An arginine on one of the target's helices is the most distinctive residue at this site. It offers a positive charge, a long stem to pack against and a backbone open to hydrogen bonds. Nearby lie glutamates, hydrophobic side chains and a stretch of strand. Our target is a YCII-related domain-containing protein from Candidatus Aeolococcus gillhamiae, possibly a single domain of it.

Target sequence: MKYMLLIRSPADTPVRREDMLPRHEKFIEATGRRGKLVDGAELADVTTATTLRRQGNDTIVTDGPHAETKEHLGGYYLIDCADLDEAIEIGRDVPLVDGATLEIRPLVEH

Our starting antibody Fv: VH: EVQLVESGGGLMRPGGSLKLSCAASGFNSTIDLMSWVRQTPEKRLEWVAYIIHLGNKTYYADTEKGRFTISRDNAKNTLYLQLSSLKIEDTAMYYCVRQKYHNFKDAYWGQGTSVTVSS VL: DIKMTQSPSSMYASLGERVTFTCKASQDIEDLLSWFQQRPGKSPKTLIYRTSKLVDGVPSRFSGSGSGQDYSLTISSLEYEDMGVYFCLQDYEYPFTFGGGTKLELK

Predicted starting complex, target first:
Amino acid sequence: MKYMLLIRSPADTPVRREDMLPRHEKFIEATGRRGKLVDGAELADVTTATTLRRQGNDTIVTDGPHAETKEHLGGYYLIDCADLDEAIEIGRDVPLVDGATLEIRPLVEH
Amino acid sequence: EVQLVESGGGLMRPGGSLKLSCAASGFNSTIDLMSWVRQTPEKRLEWVAYIIHLGNKTYYADTEKGRFTISRDNAKNTLYLQLSSLKIEDTAMYYCVRQKYHNFKDAYWGQGTSVTVSS
Amino acid sequence: DIKMTQSPSSMYASLGERVTFTCKASQDIEDLLSWFQQRPGKSPKTLIYRTSKLVDGVPSRFSGSGSGQDYSLTISSLEYEDMGVYFCLQDYEYPFTFGGGTKLELK
Repeated sequence: MKYMLLIRSPADTPVRREDMLPRHEKFIEATGRRGKLVDGAELADVTTATTLRRQGNDTIVTDGPHAETKEHLGGYYLIDCADLDEAIEIGRDVPLVDGATLEIRPLVEH
Repeated sequence: EVQLVESGGGLMRPGGSLKLSCAASGFNSTIDLMSWVRQTPEKRLEWVAYIIHLGNKTYYADTEKGRFTISRDNAKNTLYLQLSSLKIEDTAMYYCVRQKYHNFKDAYWGQGTSVTVSS
Repeated sequence: DIKMTQSPSSMYASLGERVTFTCKASQDIEDLLSWFQQRPGKSPKTLIYRTSKLVDGVPSRFSGSGSGQDYSLTISSLEYEDMGVYFCLQDYEYPFTFGGGTKLELK
């Protein structure tokens, strides 16, 4: 089963990319060796976001994310594993700064 | 769809220099690894150099260390291989390869660019 | 560096034959082995990854097996389009290394 691992970081806490890179590299290497890692990406800063909203027959385009929150989506991993218990096991190894969260959500299978 | 198009090959004399390019298109991910792989006239495949998108960490084959430089221009989405101090043994078809860490399921190879080194 | 030794270096076989290629690593590579096919005049393409996993679109007549240091690729019933060179590759440690290849020619 495929699971999305969504990394959300605090908006008001600076995240030093150089401090986190070795930890992410270690996670990627270990999870990749297990054959469980499908994909992953780091998102640019939230200030680069663009939001499209449908209002009636029109589409409204605004700069920034769809909502102001204390947490912003910073990146994701896509994993392929046996079940939620394994997804949680893998998720425990995802590097997180203080105040960050990891959301684990299964993909819909058709 | 990922497409990889190599260019910059040609005929060179020993001691010359050449810069190979690989134009990439499609999705870039943090777990991407991009490489130059060469195939000799004897059909042997050799991994020459690679660059990991995360942190731009580079690795080289031991025999190519110090003569070749891999680099990436993220704005142009282009991978480079600078070949210097060319030897006859560097004669090969040079392929650009894109894959994910330990995952060859979705590995992409270009068509290659030919480098010939002869006196 | 991990040395990959392929056998045989070349082979002739008839349509419909079962053929098997072998690949031996100089150390345990923990199933981190892929098989590539290179048809005449083409770039290599992945057939099998992680020893036995078939890439989507690759015919089911291809299969891989092995563990530790010893790996094999089998074509259950040879077809004309299978002519070419086959390579194994380990991605257990950097630098990744290829076997010397097996050239398959049809009679």

Every structure here is predicted, and every verdict on binding is computed from those models, not measured. Numbering runs sequentially along each chain. Antibody residues are marked heavy or light, and each variant is compared with the template, our best design so far.

At the start, heavy S29, T30 and I31 lie along the target's strand around D39 and G40. Heavy K57 pairs with target E25, heavy Y101 and H102 meet the helix around E29, and light R50 and Y92 hydrogen-bond to our arginine, target R33.

## Variant 1

We begin with heavy F27L, heavy K57N and light R50K, which together are predicted to be severely damaging. No reliable pose emerges, so we reason from the template. There, heavy F27 has no stable target contact, heavy K57 forms a salt bridge with target E25, and light R50 bonds to the backbone of target R33. Asparagine gives up the charge and lysine has fewer hydrogen-bond donors than arginine, so either could matter.

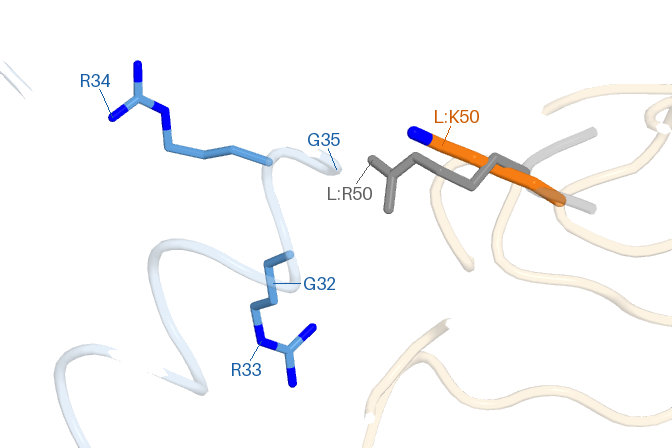
Light R50K beside target G32, R33, R34 and G35, with the old side chain gray, the new one orange and target residues blue. Dashes in these pictures mark polar contacts in a single prediction; the description keeps to bonds found in a majority of the models.

## Variant 2

Heavy I31Y, heavy N103V and light L32Q underperform badly in silico. Again the model cannot place the antibody confidently. Heavy N103 and light L32 only graze the target, whereas heavy I31 nestles against target I28, L37 and D39. Tyrosine may be too large for that space.

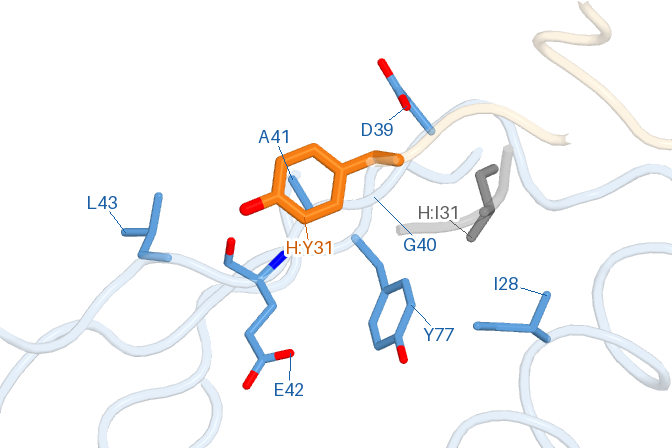
Heavy I31Y, laid onto the template's pose, near target I28, D39, G40 and Y77.

## Variant 3

The calculation favors heavy S29N, G55L and Y101L. Where glycine offered almost nothing, heavy L55 packs against target L21, H24 and E25, a plausible source of the gain. Heavy L101 keeps the tyrosine's contacts with target I28 and E29. Heavy N29 trades hydrogen bonds to target D39 and G40 for a backbone bond to E42, and heavy T30 loses its bonds to the strand. Meanwhile heavy Y59 and light Y94 gain bonds to target E25 and E29, respectively. This becomes our template.

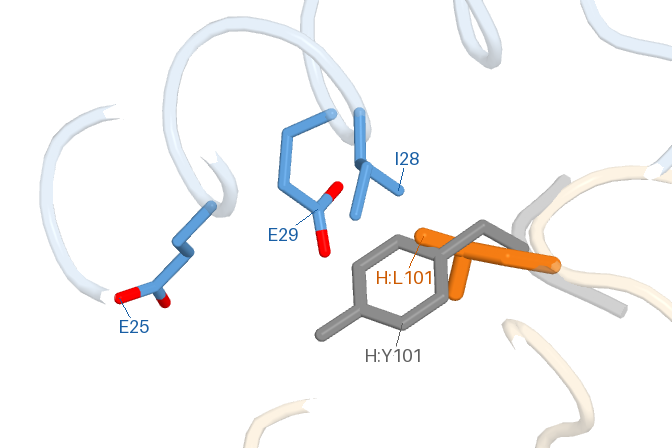
Heavy Y101L beside target E25, I28 and E29.

## Variant 4

Heavy I31L, light I29V and light E93D are predicted to be neutral. Heavy L31 still rests on target I28, L37 and D39, though it loses contact with G40. Light position 29 stays out of the interface, and either acid at light 93 only brushes target R33. We keep the template.

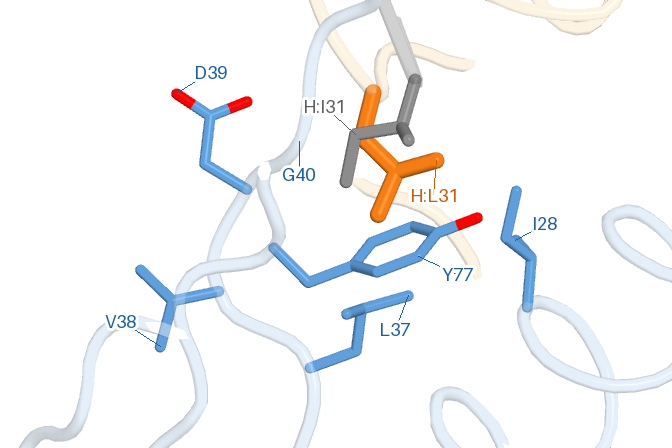
Heavy I31L among target I28, L37, V38, D39 and G40.

## Variant 5

Pairing heavy T30G with heavy I52F is predicted to be advantageous. Heavy I52 hardly reached target E29, but the larger phenylalanine packs against target I28, while heavy I31 lets go of that residue. Heavy position 30 makes only glancing contact before and after. Covering a hydrophobic side chain with a ring is an attractive explanation, although the glycine may contribute too. Both substitutions enter the template.

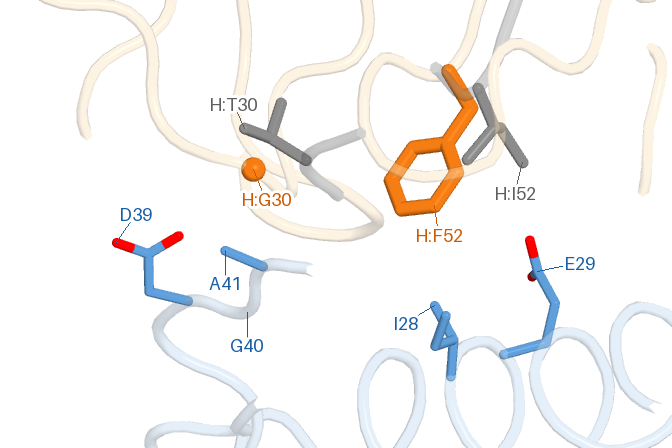
Heavy T30G and I52F with target I28, E29, D39 and G40.

## Variant 6

Heavy K57H with heavy L101N is strongly disfavored by the calculation. There is no dependable pose to inspect. Histidine is shorter than lysine and mostly uncharged, so it probably cannot keep the salt bridge to target E25. Asparagine puts a polar amide where leucine covered target I28 and E29.

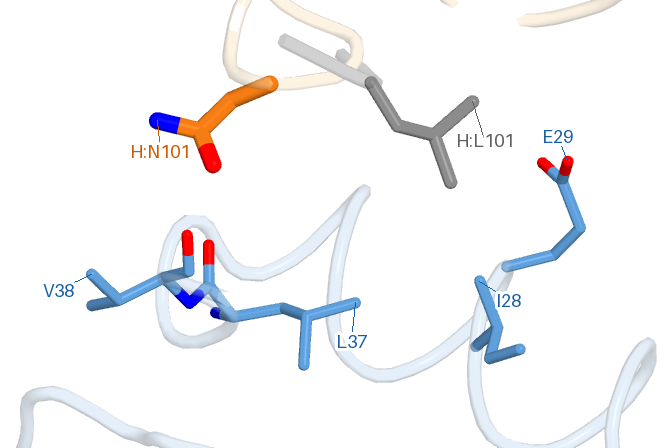
Heavy L101N, laid onto the template's pose, near target I28, E29, L37 and V38.

## Variant 7

Now take heavy G30A and light Y94N, which are predicted to be tolerated. Alanine skims target D39 and G40 just as glycine did. Light N94 gives up the tyrosine's hydrogen bond and packing with target E29, and heavy L101 also slips off that glutamate. Those contacts appear dispensable, but with no gain the template stays.

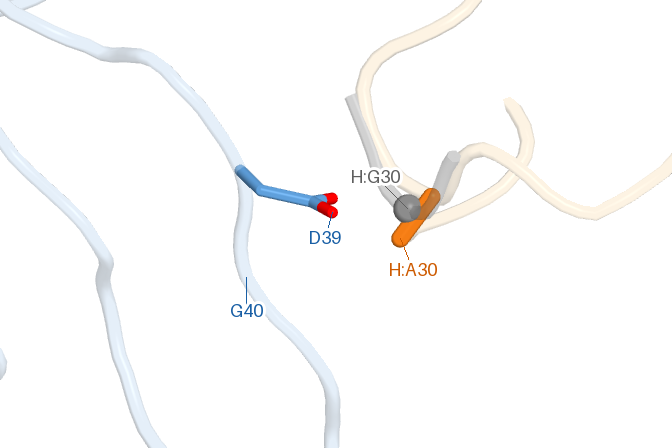
Heavy G30A next to target D39 and G40.

## Variant 8

With heavy I31L and Q99S, the calculation sees essentially no change. Leucine reproduces isoleucine's packing on target L37, V38 and D39, and heavy position 99 has no lasting target contact either way. Heavy L101 loses target I28 and E29 at no evident cost, which the contacts do not explain.

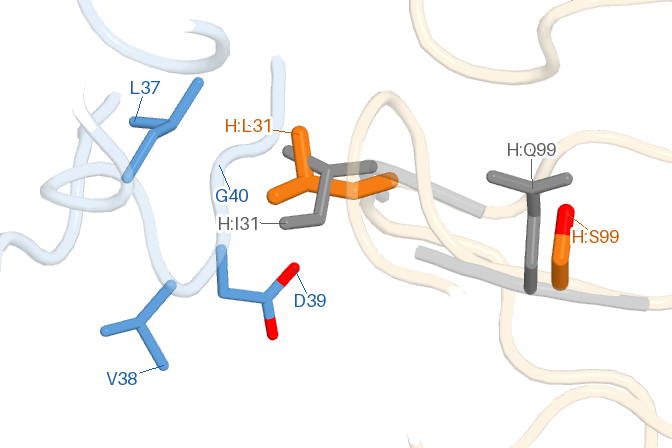
Heavy I31L and Q99S, with target L37, V38, D39 and G40.

## Variant 9

The combination of heavy G30L, heavy I31V and light L32W is predicted to be highly deleterious. It yields no trustworthy pose. Leucine adds bulk beside the target's strand, valine shortens the side chain covering target L37 to D39, and tryptophan may crowd target R33, which light L32 packs against in this template. We cannot separate these effects.

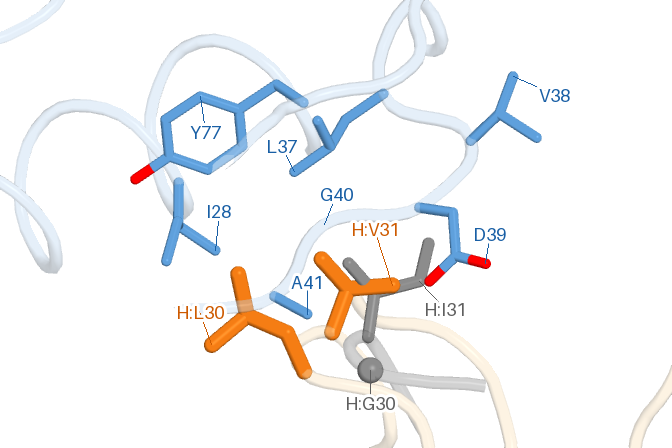
Heavy I31V and G30L near target L37, V38, D39 and G40.

## Variant 10

Heavy L54S plus heavy H102Y underperforms in silico. Serine abandons leucine's packing on target G40 and A41 and makes a backbone hydrogen bond to target R17. Heavy Y102 keeps the histidine's contacts and adds a bond to target R33. Elsewhere, heavy L101 leaves the helix and light Y94 loses its bond to target E29, while some new packing appears. The added hydrogen bonds may simply fail to repay the lost hydrophobic cover.

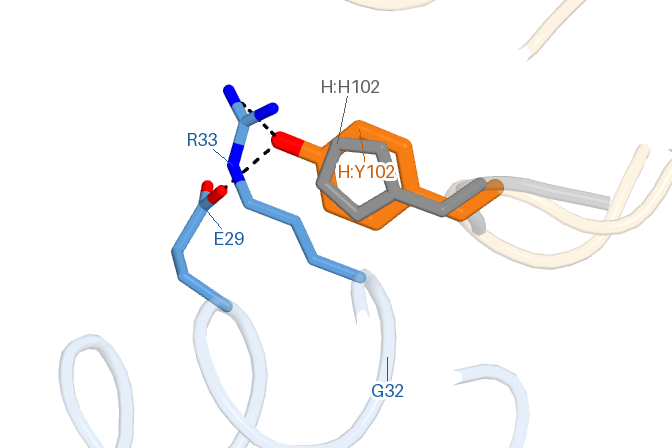
Heavy H102Y against target E29, G32 and R33.

## Variant 11

Next come heavy N29S, I31L and K105E, predicted to be harmless. Heavy N29 has no persistent contact in the current template, and serine restores the original hydrogen bond to target D39. Heavy L31 packs as isoleucine does, and the charge reversal at heavy 105 makes no stable target contact. The recovered bond brings no net gain, so the template stands.

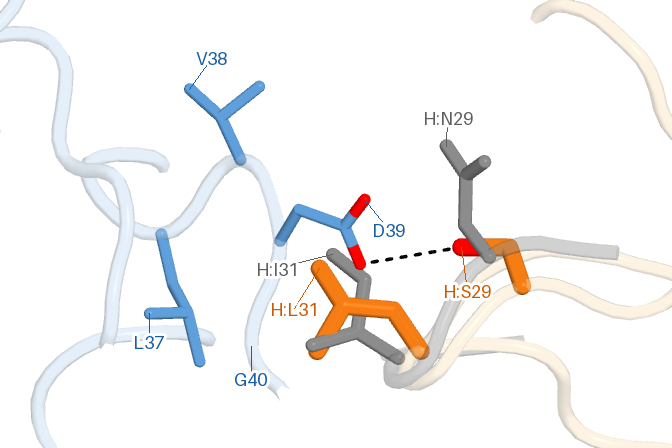
Heavy I31L and N29S along target L37, V38, D39 and G40.

## Variant 12

Heavy L101A, light R50A and light Y92H are predicted to be very harmful. The model finds no convincing pose. Alanine at heavy 101 has little to lay against target I28, and at light 50 it cannot donate arginine's bonds to the backbone of target G32 and R33. Light Y92 packs against R33 and bonds to it through its own backbone, so histidine might keep the bond but cover less.

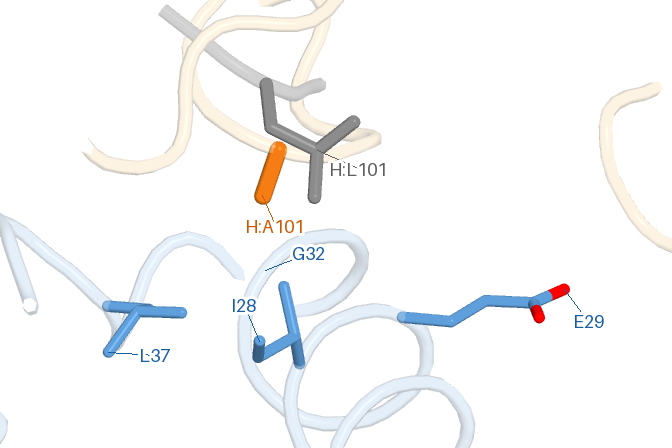
Heavy L101A near target I28, E29, G32 and L37.

## Variant 13

Heavy L101F and light Y94N perform on a par with the template in silico. Phenylalanine packs on target I28 and E29, as leucine and tyrosine have done, suggesting that this position accepts various large, mostly nonpolar side chains. Light N94 again drops the contact with target E29, and heavy L55 picks up target H24. Neither substitution is carried forward.

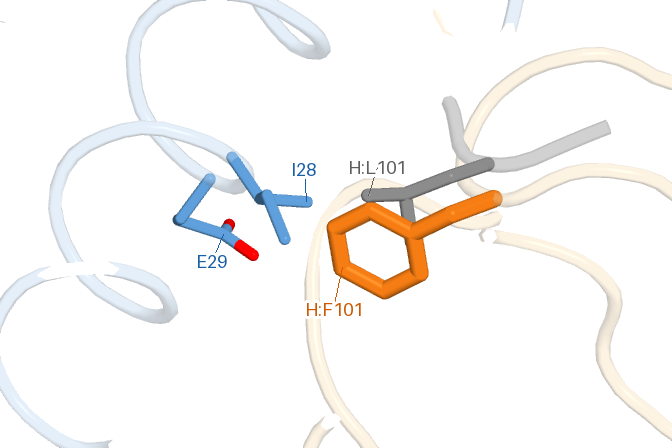
Heavy L101F against target I28 and E29.

## Variant 14

The calculation heavily disfavors heavy I31G, light R50Y and light Y94K. Here the pose shifts. Glycine loses the packing on target L37 to D39, and heavy L101 moves from the helix onto L37 and D39. Light Y50 rests on target R34 without the arginine's backbone bonds. Light K94 forms a salt bridge with target E29 but sits near the positive R33, and light K53 approaches target K36. Lost anchors and charge repulsion probably outweigh the new bridge.

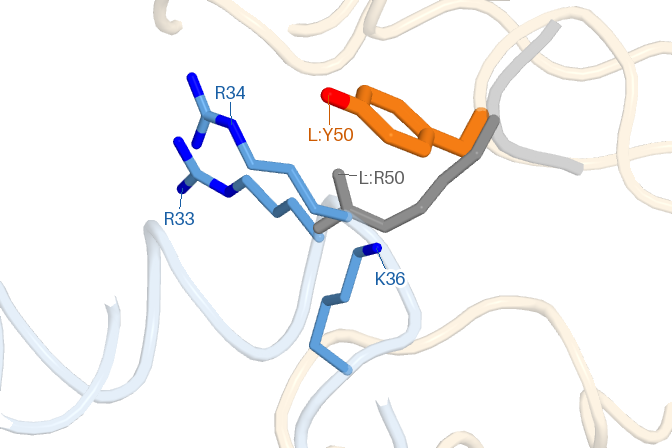
Light R50Y, with the template laid onto the new pose, near target R33, R34 and K36.

## Variant 15

Heavy F52L, heavy L55D and light L32I are predicted to be deleterious. Both heavy positions lose target I28: L52 packs on target E25 instead, while D55 touches target L21 and brings its negative charge close to E25. Light I32 still packs on target R33, but light Y94 loses E29. Although heavy I31 regains target I28, repulsion and poorer helix packing are the likely costs.

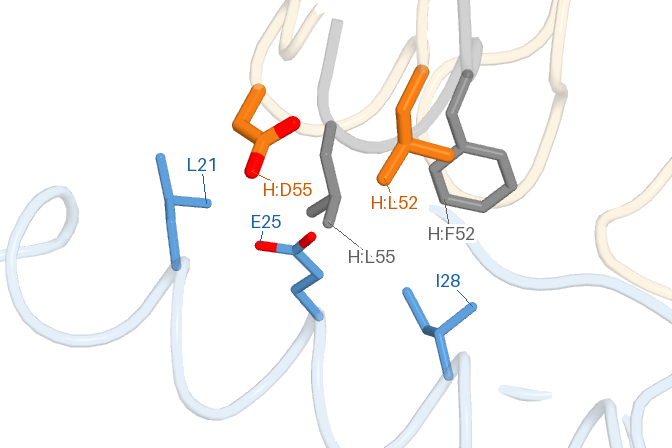
Heavy L55D and F52L beside target L21, E25 and I28.

## Variant 16

Heavy I31Y, heavy H102S and light Y94R underperform by a wide margin in silico. No credible pose results. Tyrosine may again overfill the space by target L37, serine is probably too short to bond to target E29 while covering G32 and R33, and arginine could be repelled by R33.

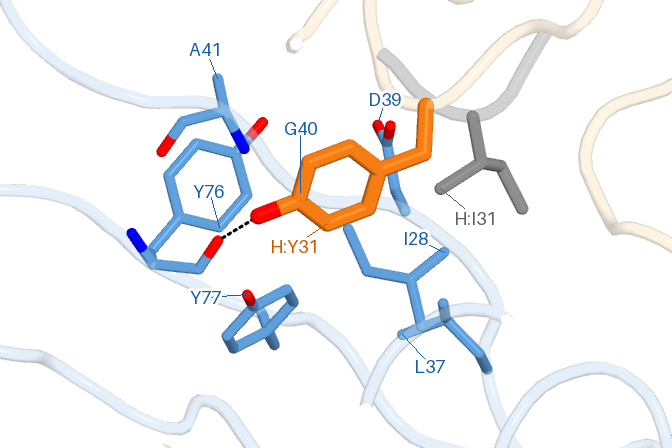
Heavy I31Y near target I28, L37, D39, G40 and Y77.

## Variant 17

Heavy Q99N, light E93D and light Y94S outperform the template in silico. Light D93 forms a salt bridge with target R33, which the glutamate did not hold. Light S94 and heavy L101 give up target E29, and heavy N99 makes no steady contact. Recall that light E93D made no such bridge in variant 4, with tyrosine next door. Perhaps the smaller serine lets it form, though other positions differ too. We adopt all three substitutions.

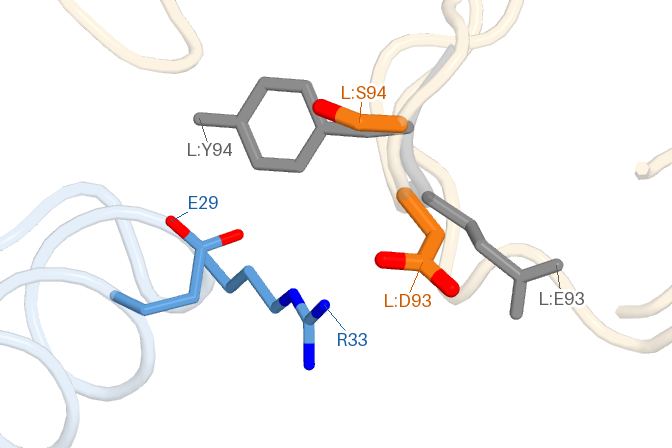
Light Y94S and E93D with target E29 and R33.

## Variant 18

Heavy G30L, L54T and K57T are predicted to be seriously damaging. Heavy L30 gains a backbone bond to target G40 and packs on A41, but heavy T54 loses leucine's hold on target I28, G40 and A41. Heavy T57 reaches target E25 with a hydrogen bond in place of the salt bridge. Heavy F52 and L55 also leave target I28, though heavy I31 returns to it. The new strand contacts apparently cannot offset these losses.

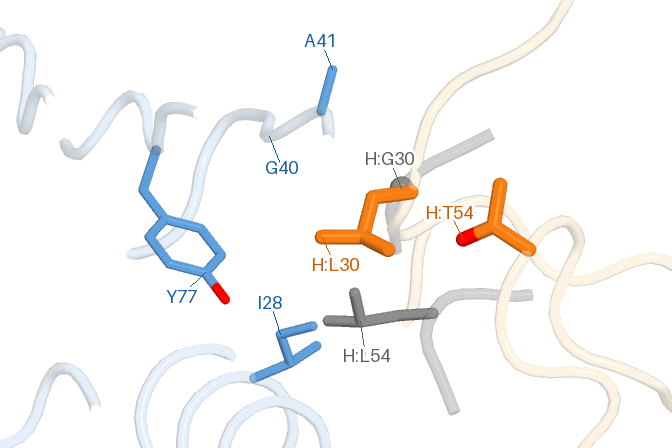
Heavy G30L and L54T, with the template laid onto the new pose, near target I28, G40, A41 and Y77.

## What this target wants

The best design overall is variant 17, carrying heavy S29N, T30G, I52F, G55L, Q99N and Y101L with light E93D and Y94S. It far outperforms the starting antibody in silico, although confidence in its modelled interface is only moderate.

Final sequence: VH: EVQLVESGGGLMRPGGSLKLSCAASGFNNGIDLMSWVRQTPEKRLEWVAYIFHLLNKTYYADTEKGRFTISRDNAKNTLYLQLSSLKIEDTAMYYCVRNKLHNFKDAYWGQGTSVTVSS VL: DIKMTQSPSSMYASLGERVTFTCKASQDIEDLLSWFQQRPGKSPKTLIYRTSKLVDGVPSRFSGSGSGQDYSLTISSLEYEDMGVYFCLQDYDSPFTFGGGTKLELK

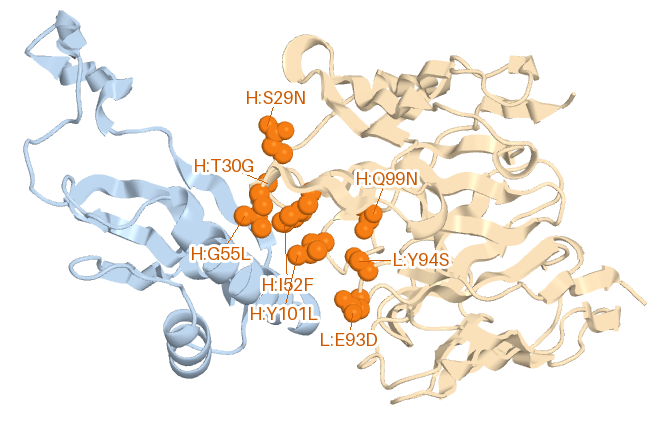
The final complex, with the target pale blue, the antibody pale orange and side chains that differ from the start as orange spheres.

Because substitutions always came in groups, these lessons are inferences. The predictions favor hydrophobic cover for target I28, from phenylalanine at heavy 52 and leucines at heavy 54, 55 and 101, where phenylalanine also serves. Along the strand, they favor isoleucine or leucine at heavy 31 and a small residue at heavy 30.

Around that core, they favor heavy K57 opposite target E25 and heavy H102 bonding to target E29. Target R33 is held by packing from light L32 and Y92, bonds to its backbone from light R50, and a salt bridge from light D93. Light 94 can be small and uncharged.

The predictions argue against an acid facing target E25, a positive charge at light 94 near target R33, and small or polar replacements in the hydrophobic core. Every variant that replaces heavy K57 or light R50 is strongly disfavored, so both are worth keeping.